# Reading a nanobody interface on TsaE, one edit at a time

The target is TsaE, the tRNA threonylcarbamoyladenosine biosynthesis protein from an Omnitrophica bacterium, possibly shown as a single domain. Bacteria use TsaE, an ATPase, in making a modified base found in certain tRNAs.

Target sequence: MPGVTRTSKSEEETMGLAARFARHLKKGDIVALKGELGAGKTVFVKGAASALGIDPDSVNSPTFVIMNHYPGKTALYHFDLYRLEKPQEISSVNFDEYFYGDGICFIEWPERLGGLLPENHWLVELRHKSEDQRDLCISYPSNPRQKFSL

The binder is a nanobody, a single antibody domain that usually grips its target with three loops, CDR1 to CDR3.

Starting nanobody: QVQLQESGGGLVQAGGSLRLSCAASGGTFSIRIMGWFRQAPGKEREFVAASHNRYGLTYYADSVRGRFTISRDNAKNTVYLEMNSLKPEDTAVYYCAARTRRRSNFLSAESYDFWGQGTQVTVSS

Folding the sequences together gives this model.
């Protein structure tokens, strides 16, 4: 199986794994986050943000505003596309400014993007395993042999 | 109301080690992040390391990553900075800082509400 899989037993552990993953991120990177509602996608973003110098308590789900911007040495753009269902709604947002810019993008519900999601992206899949347990699978689909460690 | 007191500074040879301590008192329940900054003569105060009190998450400036370790003893309301493989460029006054307010960035000094008086670290070659 390409990528790295880990089991997380708590929100704290999910944040720790996300922070260790985020040390591999470079400006311009895109992280697509897949998982059902409540699978821990925003918790993952909180942990990753801390590795970029962003207080995890300041990170909230941008479901209603589509995107939150966290300025810094490397900007973090946190998208939640859950509410963008119609093609016209997707096309009305200028994603290219962010996806091809110098920040790091974290995208919840990337399925809504279709062909707008750049080919070169990290994929994080969070799957519910039990009440407090999640499986995290992290990969780079365009280069499945991309090396990184958690 | 929060008061911070540093200790553990001193003179050490290059390659040596020191451990700094920062004890917090007063209003400590409200502290969200504790960290260390340093200021060399003629330079601005710069970020060194921080520890988030709730999540156990730590962050380090690139210049110290792998050499310095921040840790926290919640029972004593104390944060530590273990400094290894010290270099002359680490010479500075080291300040403990605490943050009680929610802000997004924790790397800038102005985001911290409370400061210690500083402790001198001098690394000789």
């Amino acid at each position: 199986m390409p990528g790295v899989t880990r089991t997380s037993k708590s929100e704290e552990e999910t944040m720790g794994l996300a922070a260790r993953f985020a040390r591999h991120l470079k400006k311009g990177d895109i992280v697509a986050l897949k998982g059902e509602l409540g699978a821990g996608k925003t918790v993952f973003v909180k942990g990753a943000a801390s590795a970029l110098g962003i207080d995890p308590d300041s990170v909230n789900s941008p479901t209603f505003v589509i995107m939150n911007h966290y300025p810094g040495k490397t900007a973090l753009y946190h998208f939640d596309l859950y509410r963008l269902e119609k093609p016209q709604e997707i096309s009305s947002v200028n994603f290219d400014e962010y996806f091809y810019g110098d920040g790091i993008c974290f995208i919840e519900w990337p399925e809504r993007l279709g062909g707008l999601l750049p080919e070169n992206h990290w994929l994080v899949e969070l799957r519910h395993k039990s009440e407090d347990q999640r499986d995290l699978c992290i990969s780079y689909p365009s280069n499945p042999r991309q090396k990184f460690s958690l | 109301q929060v008061q911070l007191q540093e200790s553990g500074g001193g003179l050490v040879q290059a390659g040596g080690s020191l451990r700094l301590s920062c004890a917090a008192s007063g209003g400590t329940f409200s502290i969200r992040i504790m960290g260390w900054f340093r200021q060399a003569p003629g330079k601005e105060r710069e970020f060194v390391a921080a520890s988030h009190n709730r999540y156990g998450l730590t962050y380090y400036a690139d210049s110290v990553r792998g050499r310095f370790t921040i840790s926290r003893d919640n029972a004593k309301n104390t944060v530590y900075l273990e400094m290894n493989s010290l270099k002359p460029e680490d010479t500075a006054v080291y300040y403990c800082a605490a943050r009680t307010r929610r802000r997004s960035n924790f790397l800038s000094a102005e985001s911290y509400d409370f400061w210690g008086q500083g402790t001198q670290v001098t690394v000789s070659s």

Residues are numbered straight along each chain as shown, not by an antibody scheme. Structures and outcomes alike are computed, not measured, so whether any of these designs really binds is unknown.

The starting design is modelled over a short loop of the target, G53 to D55, and the helical residues around it. This patch has two characters. D55 and D57 are acidic, and the binder places arginines near them: R32 in CDR1 pairs with D57, R99 in CDR3 pairs with D55, and R102 in CDR3 hydrogen-bonds to the backbone of D57. M15, A51, L52, I54 and P56 are greasier. Here CDR2 supplies Y55, L57 and Y59, while CDR3 supplies F106 and L107. H52 in CDR2 hydrogen-bonds to D55 and D57, and S104 and F106 form backbone-to-backbone hydrogen bonds with D55 and G53.

Each candidate below changes one or two binder residues in the template, the best design so far.

## 1. R32Y with L107K

R32 lies in CDR1, packed against the target's D57 and paired with its charge. L107, in CDR3, rests on G53. The edits put an aromatic ring at the first position and a positive charge at the second.

This candidate ranks worse, and the template stays as it is. The model finds no reliable placement for either new side chain. Tyrosine cannot form the salt bridge and lysine gives up a greasy contact, so either loss may contribute; the pair cannot be separated.

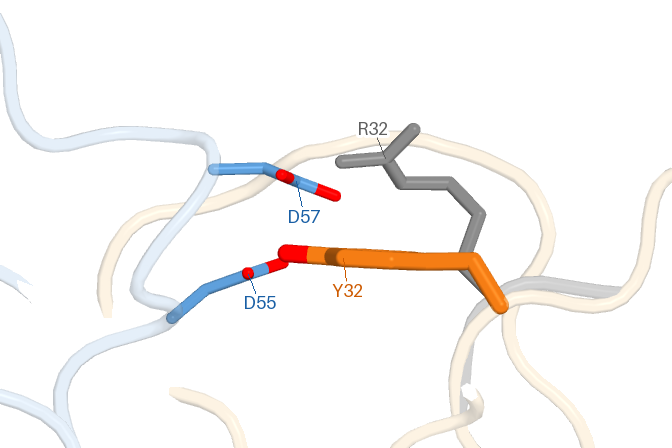
Close-up of R32Y laid onto the earlier design's pose, with the old side chain in gray, the new one in orange and target residues D55 and D57 in blue. Here and below, any dashes link polar atoms that lie close in one sampled model; a bond that most other predictions lack is treated as absent in the text.

## 2. A109P

A109 sits late in CDR3 and has no steady contact with the target. The edit replaces it with proline.

The modelled interface deteriorates, so the template is kept. No dependable contact appears at P109. Since A109 was not touching the target, the cause is probably indirect: proline restricts the backbone and may disturb the shape of CDR3.

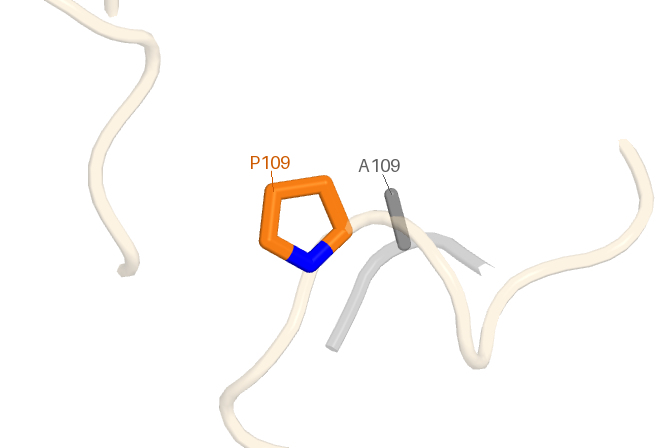
Close-up of A109P, with no target residue close enough to be drawn.

## 3. F106H

F106, in CDR3, packs against G53, I54 and D55 of the target, and its backbone hydrogen-bonds with that of G53. Histidine keeps a ring but makes it smaller and more polar.

Predicted affinity is lower, and the template does not change. H106 has no trustworthy position in the model. A likely reason is that the more polar ring is a poorer match for this packed spot.

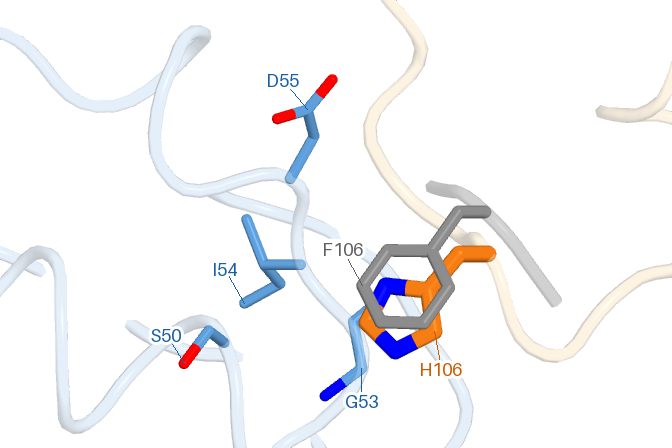
Close-up of F106H, with target residues S50, G53, I54 and D55.

## 4. L57I with R99S

L57, in CDR2, packs on the target's M15. R99, in CDR3, forms a salt bridge with D55. Isoleucine is a near neighbor of leucine in size and greasiness, whereas serine is small and uncharged.

The pair is computed to be unfavorable, and the template carries on unchanged. Neither new residue settles into a clear contact. Serine offers neither arginine's charge nor much bulk, which may hurt, but the shared result cannot assign blame.

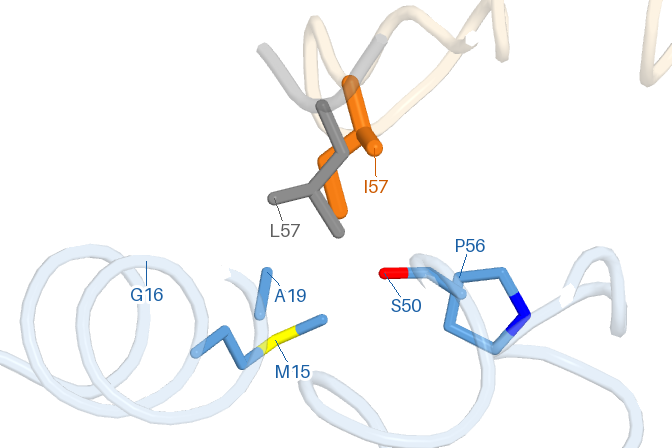
Close-up of L57I, with target residues M15, G16, A19, S50 and P56.

## 5. F106Y

Position 106 comes up again, with F106 still packed on G53, I54 and D55 and bonded through its backbone to G53. Tyrosine keeps the full aromatic ring and adds a hydroxyl group.

This candidate scores below the template, which remains in place. The model gives no firm contacts for Y106. The extra polar group is perhaps unwelcome where the phenylalanine packs.

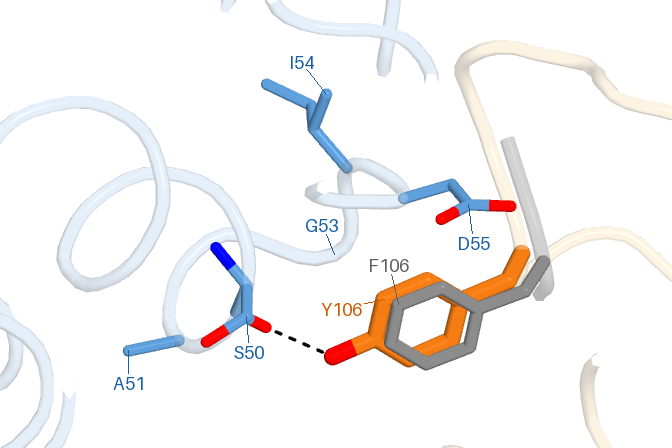
Close-up of F106Y, with target residues S50, A51, G53, I54 and D55.

## 6. R99D

R99 still pairs with the target's D55. Aspartate reverses the charge at this CDR3 position.

The edit ranks worse, leaving the template as it was. D99 cannot be placed with confidence. Repulsion is the probable problem, as the edit sets a negative charge near the negative D55.

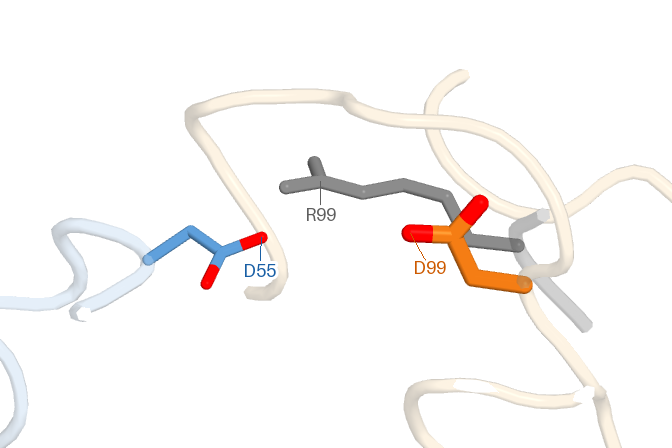
Close-up of R99D, with target residue D55.

## 7. L57T with Y59F

Both edits fall in CDR2. L57 packs on M15, and Y59 packs on A51 and L52 of the target. Threonine is smaller and more polar than leucine; phenylalanine is tyrosine without its hydroxyl.

Predicted affinity is lower than the template's, so neither edit is carried forward. The contacts of both new residues are unresolved. Threonine offers less greasy surface to M15, a plausible cost, though the loss of tyrosine's hydroxyl could matter too.

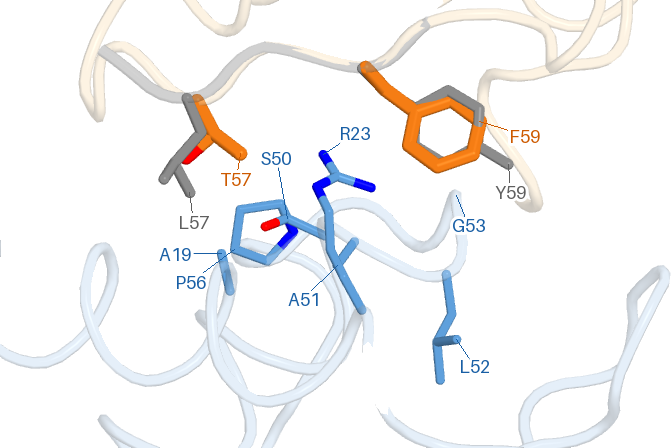
Close-up of Y59F and L57T laid onto the earlier design's pose, with target residues A19, R23, S50, A51, L52, G53 and P56.

## 8. R99L with R102K

R99 makes its salt bridge with D55, while R102 packs on D57 and hydrogen-bonds to its backbone. Leucine removes the first charge; lysine retains the second on a different side chain.

This candidate ranks better and becomes the new template. Oddly, the listed contacts get thinner: L99 only grazes D55, and K102 lightly meets D55 and D57. Lysine does keep a positive charge near the two acids, but the contacts do not explain the gain or show which edit brings it.

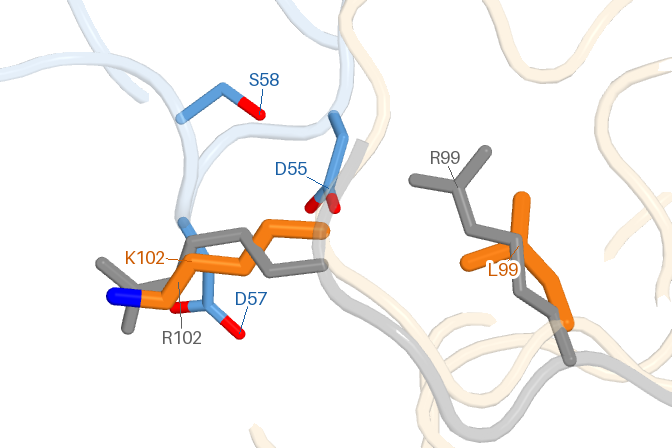
Close-up of R102K and R99L, with target residues D55, D57 and S58.

## 9. K102Y

K102, now part of the template, lightly meets D55 and D57. Tyrosine replaces its flexible, charged chain with an aromatic ring.

The edit is computed to be strongly unfavorable, and the template holds. Y102 has no clear modelled position. Losing the positive charge beside two acidic residues is the likeliest cause.

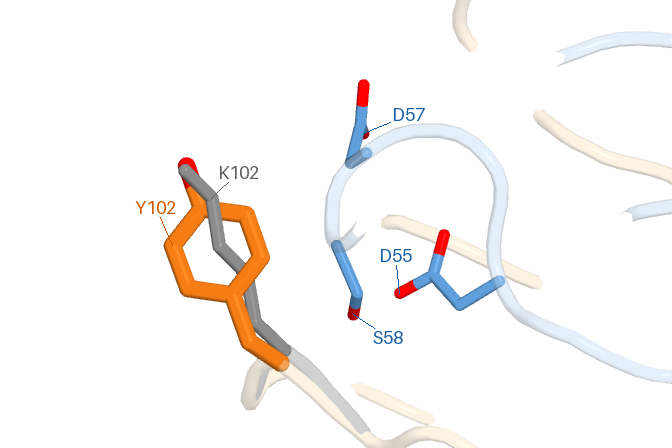
Close-up of K102Y, with target residues D55, D57 and S58.

## 10. R32S with K102I

In the current template, R32 forms salt bridges with both D55 and D57 and packs on D57. K102 makes light contact with the same two acids. Both edits bring in uncharged residues.

The candidate falls far below the template, which is retained. Neither S32 nor I102 gains a contact that can be relied on. Two positive charges vanish at once from an acidic patch, which probably accounts for much of the drop, though not for how it divides between them.

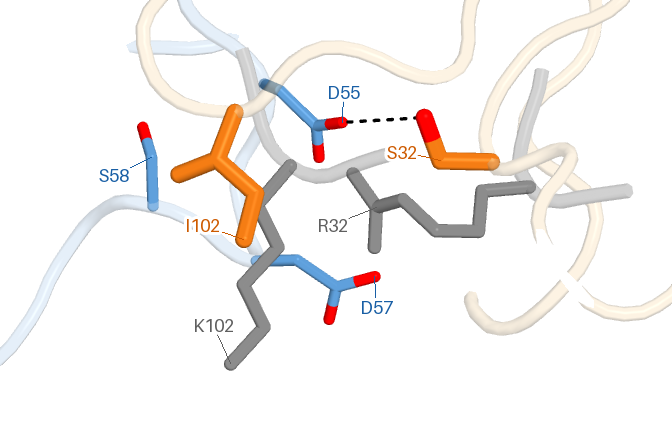
Close-up of R32S and K102I, with target residues D55, D57 and S58.

## 11. N105T

N105, in CDR3, makes only slight contact with the target's G53. Threonine is a little smaller and still has a polar group.

The modelled interface improves greatly, and N105T enters the template. T105's side chain now hydrogen-bonds to the backbone of G53, and the backbone of R103 gains a hydrogen bond to D55. In exchange, I33 no longer packs on D55 and H52 loses its hydrogen bond there. The new bonds may outweigh those losses.

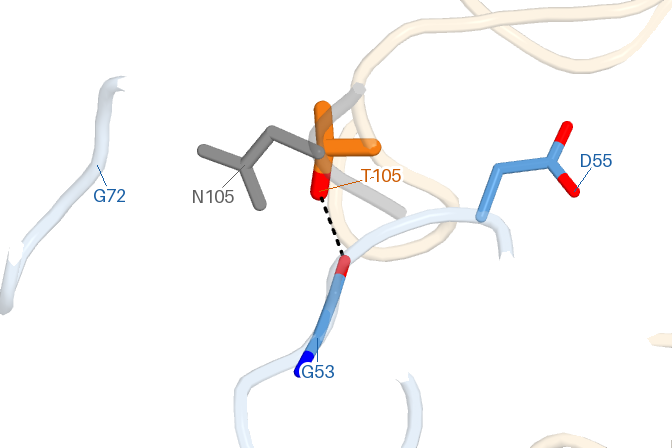
Close-up of N105T, with target residues G53, D55 and G72.

## 12. N53L

N53, in CDR2, has no steady contact with the target. The edit trades a polar side chain for a greasy one.

Predicted affinity is higher, so the template now includes N53L. L53 itself still makes no steady contact, but its neighbor H52 gains a hydrogen bond to D57. Any benefit is therefore probably indirect, and the contacts do not show how it arises.

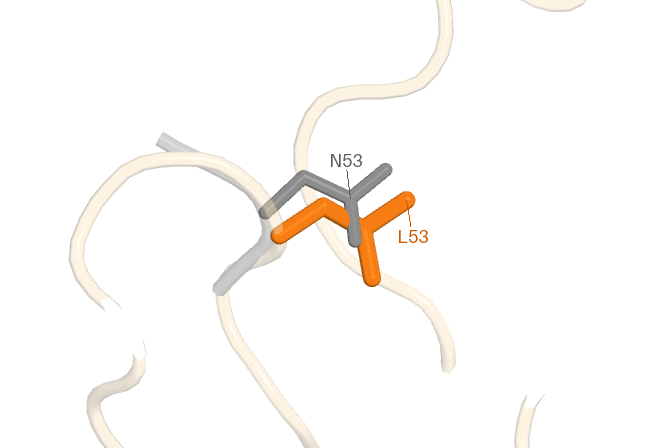
Close-up of N53L, with no target residue close enough to be drawn.

## 13. S104D with S111N

S104, in CDR3, bonds backbone to backbone with D55. S111, later in the loop, has no steady target contact. One edit adds a negative charge, the other a larger polar group.

The pair scores above the template and replaces it. D104 keeps the backbone bond and N111 still touches nothing steadily, while H52 now packs on D57 and F106 on P56. That added packing may help, but neither edit can claim it.

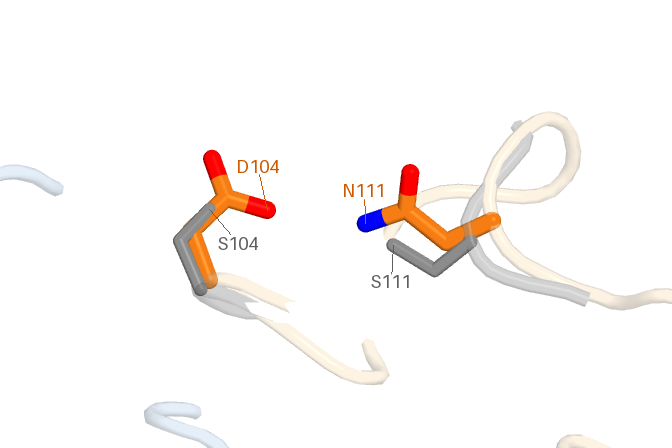
Close-up of S104D and S111N, with no target residue close enough to be drawn.

## 14. L107M

L107 packs on the target's G53. Methionine is also greasy, but longer and more flexible.

This candidate ranks worse, and the template is unchanged. M107 still packs on G53, yet the neighboring F106 loses its backbone bond with that same glycine. The different side-chain shape may disturb the loop slightly.

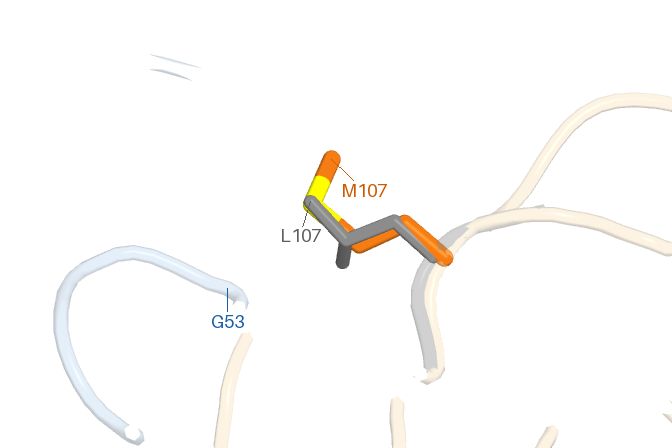
Close-up of L107M, with target residue G53.

## 15. I33Y with D104M

I33, in CDR1, touches D55 only lightly, and D104 holds its backbone bond with D55. The edits bring in a larger aromatic residue and a greasy one.

The result is computed to be far worse, so the template stands. The model settles on no contacts for Y33 or M104. Tyrosine's extra bulk may be hard to fit, but the two edits cannot be told apart.

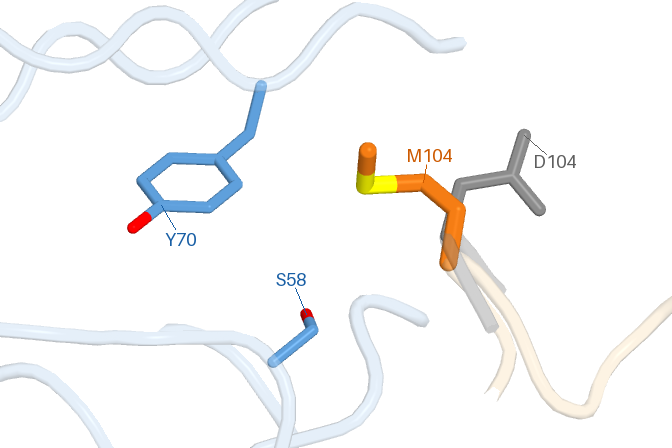
Close-up of D104M, with target residues S58 and Y70.

## The best design

The best design overall is the template reached with S104D and S111N, which also carries N53L, R99L, R102K and N105T. It ranks far better than the starting nanobody, and its modelled interface is confident.

Final nanobody: QVQLQESGGGLVQAGGSLRLSCAASGGTFSIRIMGWFRQAPGKEREFVAASHLRYGLTYYADSVRGRFTISRDNAKNTVYLEMNSLKPEDTAVYYCAALTRKRDTFLSAENYDFWGQGTQVTVSS

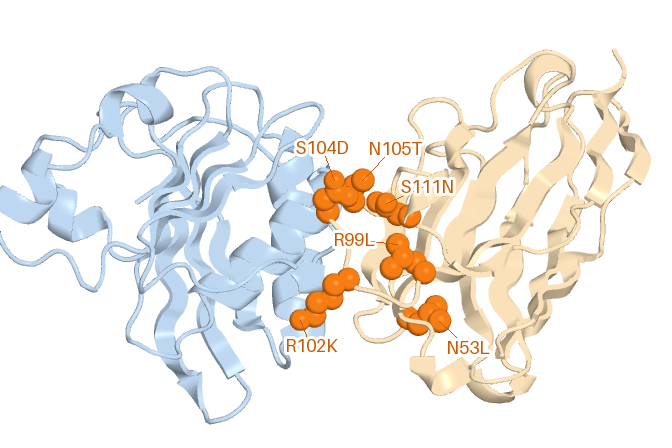
The whole final complex, with the target in pale blue, the binder in pale orange and the side chains that differ from the start as orange spheres.

## What this target wants from a binder

The predictions favor positive charge facing D55 and D57. At position 102, arginine and lysine both serve, while tyrosine alone is far worse. Arginine at 32 looks valuable too, although both of its replacements were tried alongside other edits. Position 99 is less strict: leucine is accepted together with R102K, but aspartate is unfavorable.

Around G53, the predictions favor phenylalanine at 106 over histidine or tyrosine, leucine at 107 over methionine, and threonine at 105, whose side chain can bond to the glycine's backbone. At 104, serine and aspartate both keep the backbone bond with D55.

CDR2 covers the greasier side. Y55, L57 and Y59 reach M15, P56, A51 and L52, and H52 meets D57. Keeping L57 and Y59 is the cautious choice, since their replacements came only in losing pairs.

Best avoided are negative charge at 99, uncharged residues at 102 and proline at 109. That last case, like N53L, is a reminder that a residue without target contacts can still shift the prediction.